# Designing a minibinder against an NAD-dependent epimerase/dehydratase domain-containing protein

Target sequence: MLRGVSLRLPTVYGAGPGPHGNGVVTSMVRRALAGEPLPVWNEGSVERDLLHVRDAARAFAACLDRAQALAGRHWVVGTGRPVRVADLFGAVARSVAAHTGAPRVPVVSVAAPATATAADARGTVIDASAFRAVTGWRPRQSLPGALDELVATLAGHG

Starting binder: GRPRIAVRPRDERIPEYARGIPEMLAEHAIAEVLRRNGLLPVRVEVDLYLRNGNPQATVRLTFRL

In silico complex, binder last:
Amino acid sequence: MLRGVSLRLPTVYGAGPGPHGNGVVTSMVRRALAGEPLPVWNEGSVERDLLHVRDAARAFAACLDRAQALAGRHWVVGTGRPVRVADLFGAVARSVAAHTGAPRVPVVSVAAPATATAADARGTVIDASAFRAVTGWRPRQSLPGALDELVATLAGHG
Amino acid sequence: GRPRIAVRPRDERIPEYARGIPEMLAEHAIAEVLRRNGLLPVRVEVDLYLRNGNPQATVRLTFRL
């Protein structure tokens, strides 16, 4: 009998194959490496839970290990540690500047489209406790370390 | 061995900077399963969509039980 497990992921980031973009973090690292400002809507107060792709992969592996216990349900996966987008982009700019020795690019506020709504500054809280209780899965990547690694990877790809 | 991997676009407005997310997820998932020598699903489906302007993914894993 075929059974399914569904994982809902937050904002995923990290290095990936091929020429296409791998999310907003990779996009901002590339802009900063090119010396371009990092644009954020309004003041960048919206928060995002940032899940490194290796931590996501470990969550997939945990599903494979516990398939019978997880089957037939939707599960939310995330770090539970949301970050303001302005702070994220600032950390990207700092990591790139530290790597290149060039001046740090600015994070600049731009007007959001008229159809965009301001989200609560804290955003949606991600509670993965049910998934963790069944699987023992926990995120392992720190954001600063993951950004430094990503910058080194993308700078090397030229 | 390997599971069948499918990507289902949910929103044609997915920006170019996010279109690589499904392959990134699949590549790392395969590497982690191989590292652990774990149970393989028969199918992996990745839905990429926008939630409040933010590209996000849902992954469905199908197993034979």

The site combines an exposed strand edge (target Met1 to Leu9), the glycine-rich loop after it, and a helix running through target Phe60. The binder's third strand pairs with that edge, while its first helix lies across the loop and helix. All structures and binding effects here come from computation, with nothing measured. Each candidate is built on, and compared with, the incumbent, the best design so far.

## Val7→Leu

Q: What does Val7→Leu do in the binder's first strand?

A: Predicted binding stays about the same. Neither side chain makes steady contact with the target, and the incumbent remains.

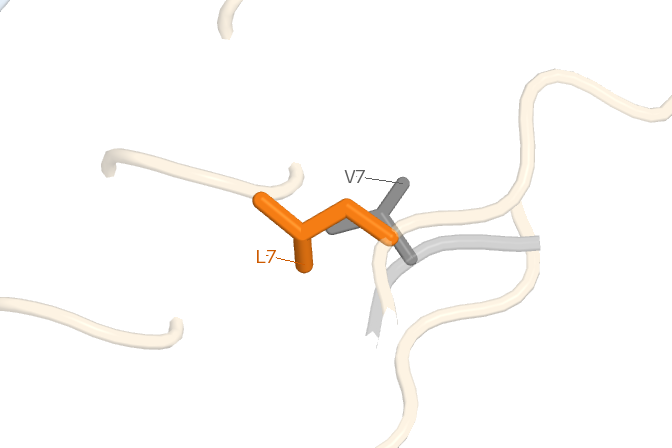
Val7→Leu, with no target residue near enough to draw; close-ups show old side chains in gray, new ones in orange and target residues in blue. These views use one predicted model apiece and draw its polar contacts as dashes; the text goes by what most predictions agree on, which may be fewer bonds.

## Asn54→Ser

Q: How does Asn54→Ser fare in the third strand?

A: It leaves predicted binding essentially unchanged, so Asn54 stays. The shorter serine still rests against target Arg48 but loses the hydrogen bond to target Thr11, suggesting that this bond is dispensable.

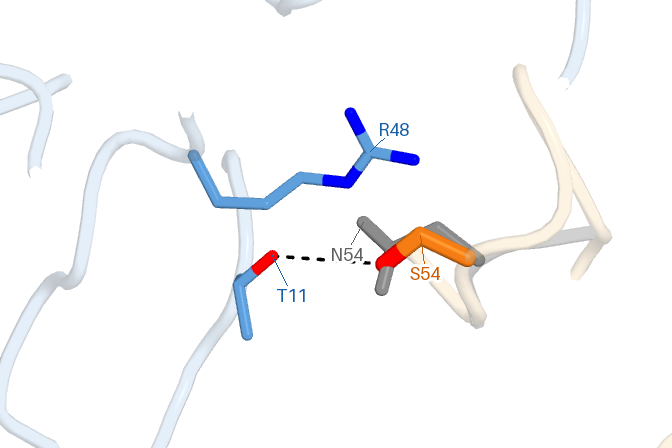
Asn54→Ser with target Thr11 and Arg48.

## Leu25→Met

Q: What follows from Leu25→Met in the binder's helix?

A: The replacement is predicted to weaken binding and is dropped. Leucine touches target Leu9, Val12 and Phe60, whereas methionine misses Leu9. A branched side chain probably fills this hydrophobic patch better than a slender, flexible one.

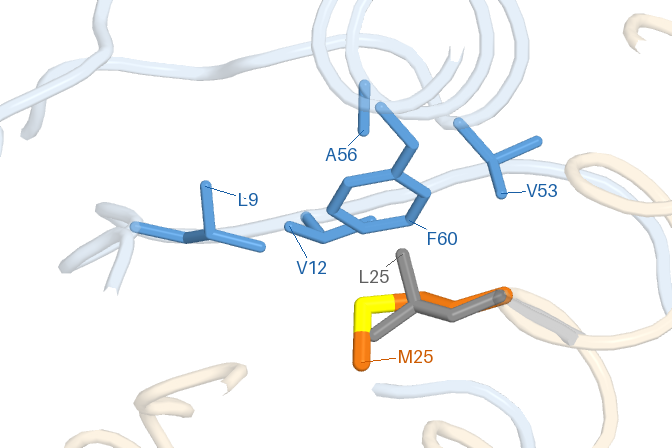
Leu25→Met among target Leu9, Val12 and Phe60.

## Ala18→Asn/His28→Tyr/Leu40→Tyr/Leu65→Asp

Q: How do Ala18→Asn/His28→Tyr/Leu40→Tyr/Leu65→Asp act together?

A: They are predicted to weaken binding greatly, and none is kept. In the helix, Asn18 only grazes the target, while Tyr28 preserves the hydrogen bond to target Ala15's backbone and reaches target Arg54. Loop residue 40 loses a faint touch on target Leu64. Asp65 hydrogen-bonds to target Met1 but gives up leucine's packing on target Arg3 and Gln68. That loss may matter, though no replacement can be singled out.

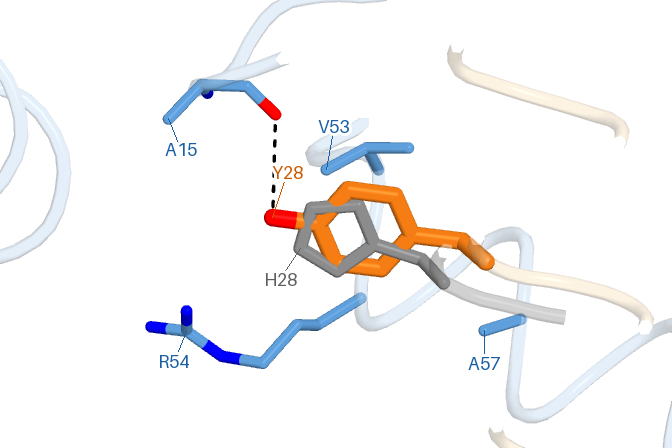
His28→Tyr with target Ala15, Val53 and Arg54.

## Leu65→Phe

Q: What about Leu65→Phe, at the binder's C-terminus?

A: No real change in binding is predicted, and Leu65 stays. The ring retains leucine's contacts and adds target Ala67 and Ala71, so broader contact does not automatically help.

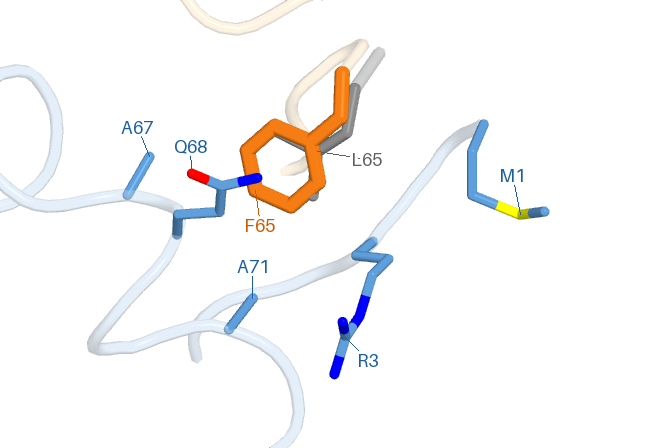
Leu65→Phe near target Arg3, Ala67, Gln68 and Ala71.

## Arg19→Lys

Q: What is the effect of Arg19→Lys in the helix?

A: Predicted binding holds level, and the incumbent stands. Arginine skims target His20 and Gly21, while lysine settles against His20. Either long, positive side chain seems acceptable here.

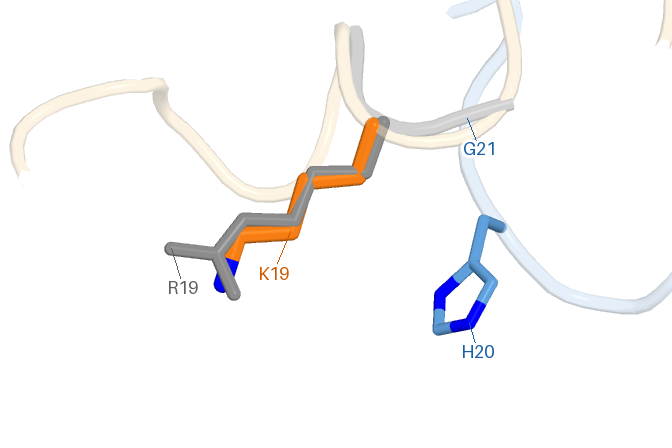
Arg19→Lys beside target His20 and Gly21.

## Gln56→Ala

Q: What happens with Gln56→Ala in the third strand?

A: This candidate is predicted to weaken binding and is set aside. Alanine cannot reach target Pro10 as glutamine does, and binder Asn54 loses its hydrogen bond to target Thr11. Since Ser54 sheds that bond harmlessly, the missing proline contact is the likelier cause.

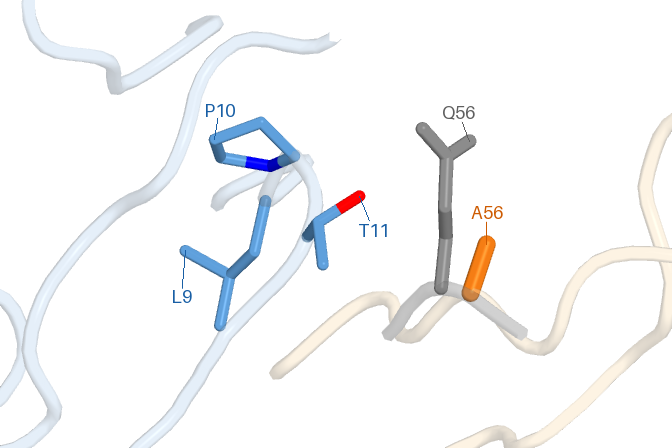
Gln56→Ala with target Leu9, Pro10 and Thr11.

## Ala18→His

Q: How does the helix respond to Ala18→His?

A: The change is predicted to weaken binding, so Ala18 remains. Alanine lightly brushes target Gly21 and Gly23, whereas histidine presses against target Gly23 and Val24. Added contact does not explain the decline, though bulk may sit awkwardly beside this loop.

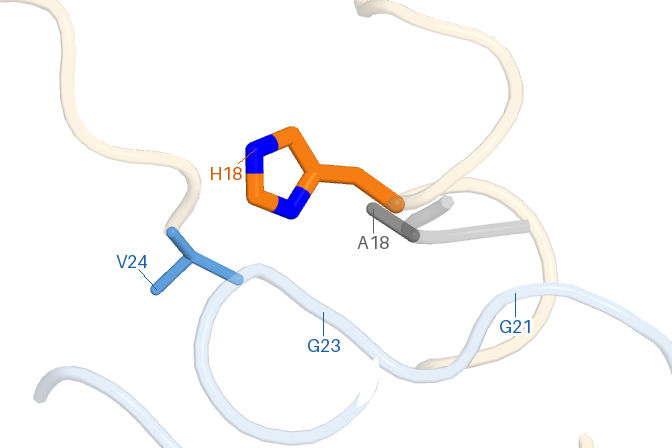
Ala18→His near target Gly21, Gly23 and Val24.

## Ala29→Tyr

Q: What comes of Ala29→Tyr, midway along the helix?

A: It is predicted to strengthen binding, and this candidate becomes the incumbent. Both residues lie against target Phe60, but an aromatic ring may cover it more fully. Farther off, binder Glu16 gains a backbone hydrogen bond with target Gly21, which could also contribute.

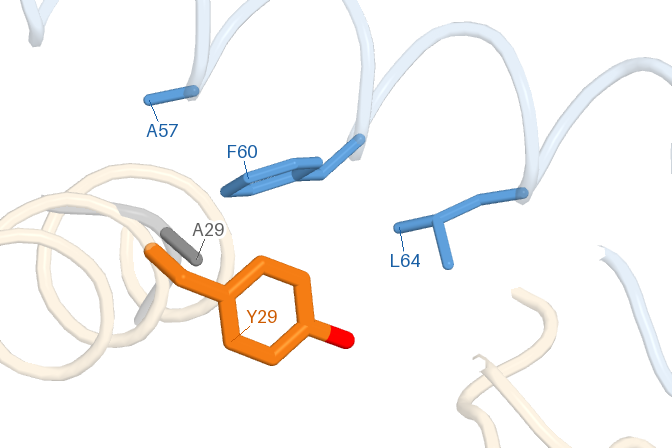
Ala29→Tyr with target Ala57, Phe60 and Leu64.

## Glu32→Arg

Q: What does Glu32→Arg do, one helical turn along?

A: The charge reversal is predicted to weaken binding sharply and is discarded. Both residues touch target Ala57, but arginine brings positive charge close to target Arg58. Repulsion may shift the helix: binder Glu16 and Tyr17 lose hydrogen bonds to target His20, Gly21 and Asn22, although binder Asn54 gains one to target Arg48.

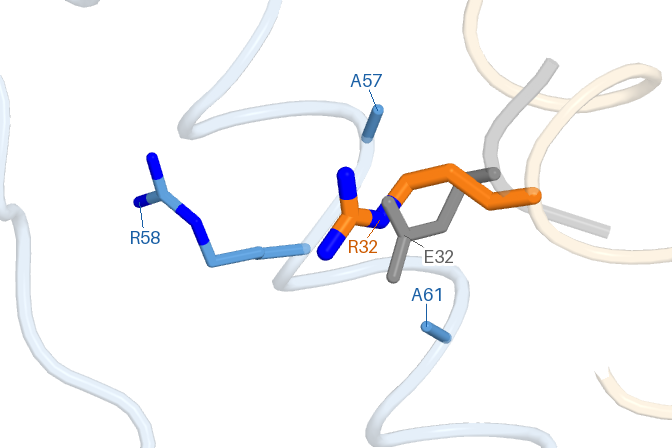
Glu32→Arg near target Ala57, Arg58 and Ala61.

## Leu61→Thr

Q: How does Leu61→Thr fare in the third strand?

A: Threonine is predicted to strengthen binding and joins Tyr29 in the new incumbent. Backbone pairing with target Val5 persists, while packing on target Cys63 disappears. Elsewhere, binder Gln56 gains a hydrogen bond to target Leu9's backbone and binder Arg19 leaves target His20. Threonine generally suits strands, but these mixed changes offer no clear explanation.

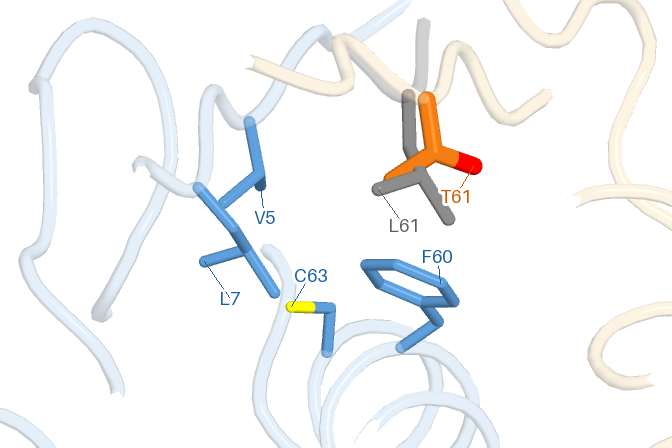
Leu61→Thr with target Val5, Leu7, Phe60 and Cys63.

## Pro9→Tyr/Tyr29→Ala/Asn37→His/Thr61→Leu

Q: What results from Pro9→Tyr/Tyr29→Ala/Asn37→His/Thr61→Leu?

A: The set is predicted to strengthen binding, and all four carry forward, undoing both earlier replacements. Residue 9, in the first strand, makes no steady target contact either way. Helix residue 37 had none, but as histidine it hydrogen-bonds to target Ala61's backbone and packs against target Ala61 and Leu64. Ala29 only grazes target Phe60, which binder Leu61 and Val33 now contact, while binder Leu25 and Phe63 lose some packing. His37 is a plausible contributor, but its effect is not isolated.

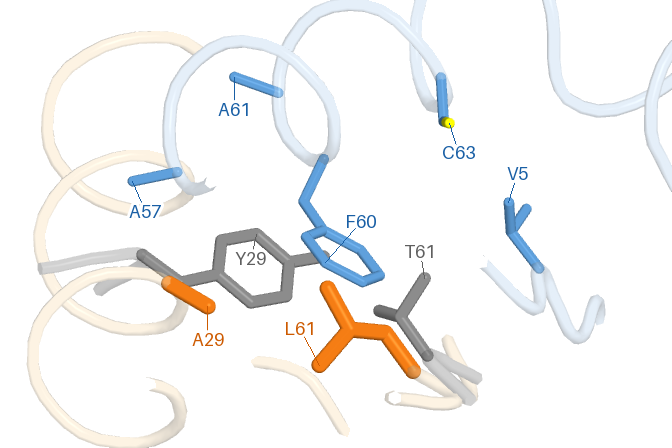
Thr61→Leu and Tyr29→Ala around target Val5, Ala57 and Phe60.

## Ile21→Ala/Glu32→Phe/Arg36→Val/Arg64→Tyr

Q: And Ile21→Ala/Glu32→Phe/Arg36→Val/Arg64→Tyr?

A: Together they are predicted to weaken binding substantially, leaving the incumbent in place. Along the helix, Ala21 loses isoleucine's packing on target Asn22 and Gly23, Phe32 removes the negative charge beside target Arg58, and Val36 forfeits the salt bridge to target Asp65. In the strand, Tyr64 still touches target Leu2. Lost charge pairing and loop packing may share the blame.

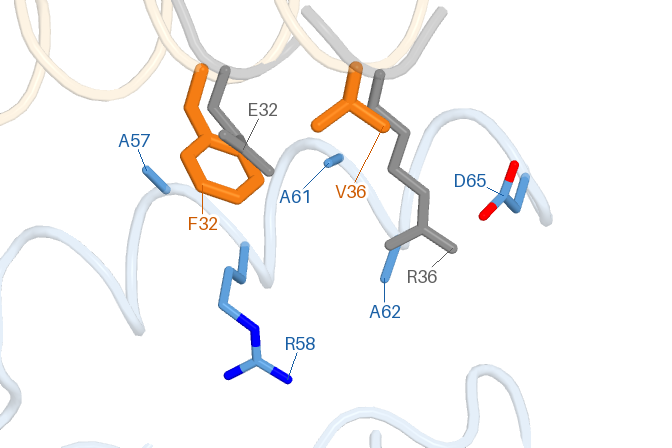
Glu32→Phe and Arg36→Val with target Arg58, Ala61 and Asp65.

## Gly20→Asn/Gly53→Asn/Val59→Trp/Arg64→Trp

Q: Where does Gly20→Asn/Gly53→Asn/Val59→Trp/Arg64→Trp lead?

A: This combination is predicted to weaken binding markedly and is not adopted. Asn20 adds hydrogen bonds to the backbone of target Pro17 and His20, and Trp64 keeps target Leu2. However, loop residue 53 loses its backbone bond to target Asp120, and residue 59 pairs with target Leu9 instead of Leu7, leaving target Phe60. Binder Tyr17 also slips off target Val24 and Ser27. The bulky Trp59 may displace the strand, though it is not tested alone.

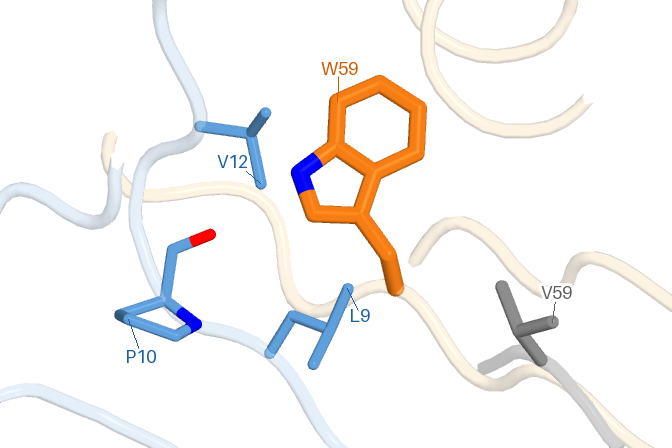
Val59→Trp near target Leu9, Pro10 and Val12, with the old binder laid onto the new pose.

## Glu16→Ala/Leu25→Ala/Gly53→Pro/Arg60→Lys

Q: How does Glu16→Ala/Leu25→Ala/Gly53→Pro/Arg60→Lys compare?

A: It is predicted to weaken binding by a wide margin, so nothing is retained. Ala16 loses the hydrogen bond to target His20, and Ala25 scarcely reaches target Leu9 and Val12. Pro53, which has no backbone NH, loses glycine's bond to target Asp120, while Lys60 keeps target Ser6. Several losses coincide, with the one at 25 echoing the methionine result.

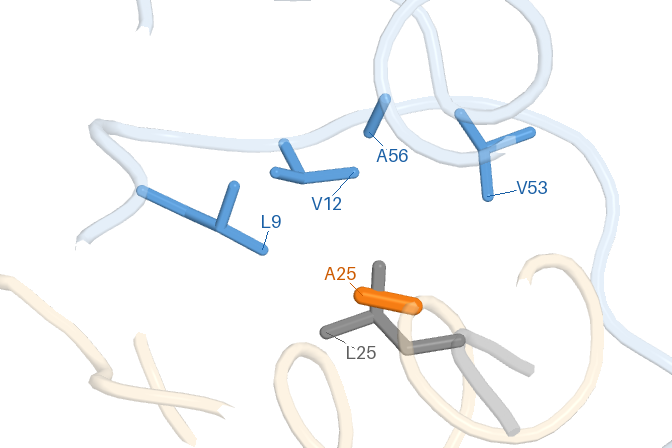
Leu25→Ala among target Leu9, Val12, Val53 and Ala56.

## Asn52→Lys

Q: What does Asn52→Lys do in the loop before the third strand?

A: Binding is predicted to be much the same, and Asn52 stays. Both residues lean on target Ala119, and lysine forms no salt bridge with nearby target Asp120.

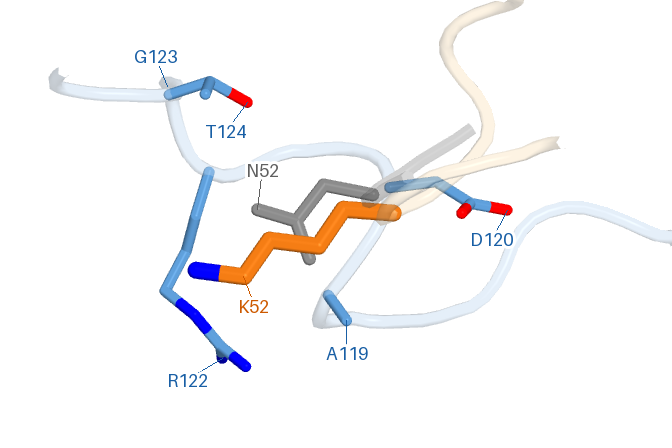
Asn52→Lys near target Ala119, Asp120 and Arg122.

## Asp11→His/Ala18→Gln/His28→Tyr/Gln56→Phe

Q: What is the outcome of Asp11→His/Ala18→Gln/His28→Tyr/Gln56→Phe?

A: The four are predicted to weaken binding, and the incumbent holds. Loop residue 11 stays clear of the target, Tyr28 again adds target Arg54, and Phe56 keeps target Pro10 while adding target Thr124. Gln18 only skims the target, and nearby binder Gly20 loses its backbone bond with target Gly21, though binder Arg19 gains one with target Asn22. Enlarging residue 18 is one suspect, given the histidine result.

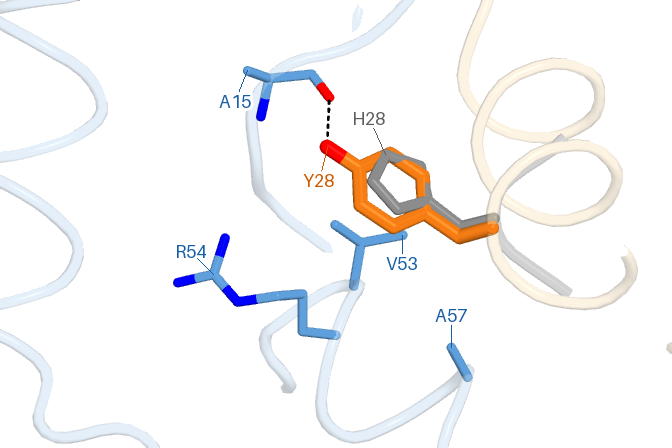
His28→Tyr beside target Ala15, Val53 and Arg54.

## Val59→Ala

Q: What about Val59→Ala in the third strand?

A: Predicted binding barely moves, so Val59 remains. Alanine keeps both the backbone pairing with target Leu7 and the contact with target Phe60, suggesting that a small side chain suffices.

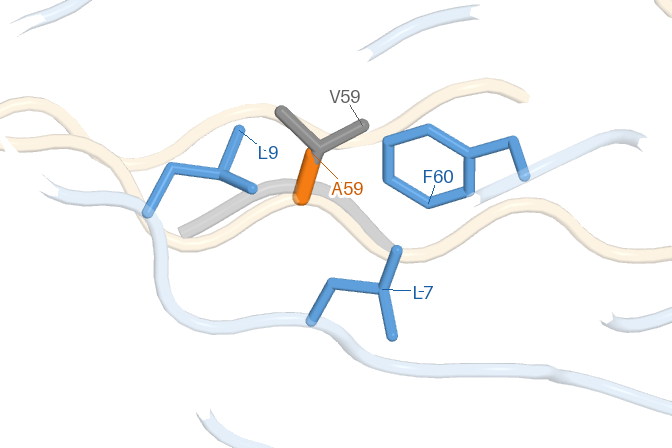
Val59→Ala with target Leu7, Leu9 and Phe60.

## What the target wants

The best design comes from Pro9→Tyr/Tyr29→Ala/Asn37→His/Thr61→Leu. It differs from the start only by Tyr9 and His37, yet is predicted to bind far more strongly, with a confidently modelled interface.

Final binder: GRPRIAVRYRDERIPEYARGIPEMLAEHAIAEVLRRHGLLPVRVEVDLYLRNGNPQATVRLTFRL

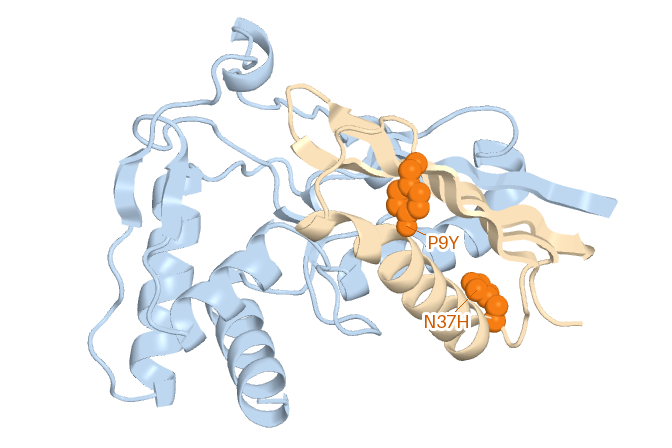
The whole final complex, with the target pale blue, the binder pale orange and side chains that differ from the start as orange spheres.

The predictions favor a binder strand whose residues 57, 59, 61, 63 and 65 pair through their backbones with target Leu9, Leu7, Val5, Arg3 and Met1. Valine or alanine suits position 59, leucine or phenylalanine suits 65, and 56 appears to need enough length to reach target Pro10.

In the helix, they favor branched, hydrophobic Leu25 against target Leu9 and Val12, small Ala18 beside the glycine-rich loop, and acidic Glu32 near target Arg58. The best design also keeps Glu16, Tyr17, Ile21, Met24 and His28 along that loop, Arg36 paired with target Asp65, and His37 against target Ala61 and Leu64, although none is tested alone.

The predictions argue against positive charge at 32, bulk at 18, methionine at 25 and alanine at 56. Replacing Gly53 or putting tryptophan at 59 also looks risky, but that evidence comes only from combined replacements.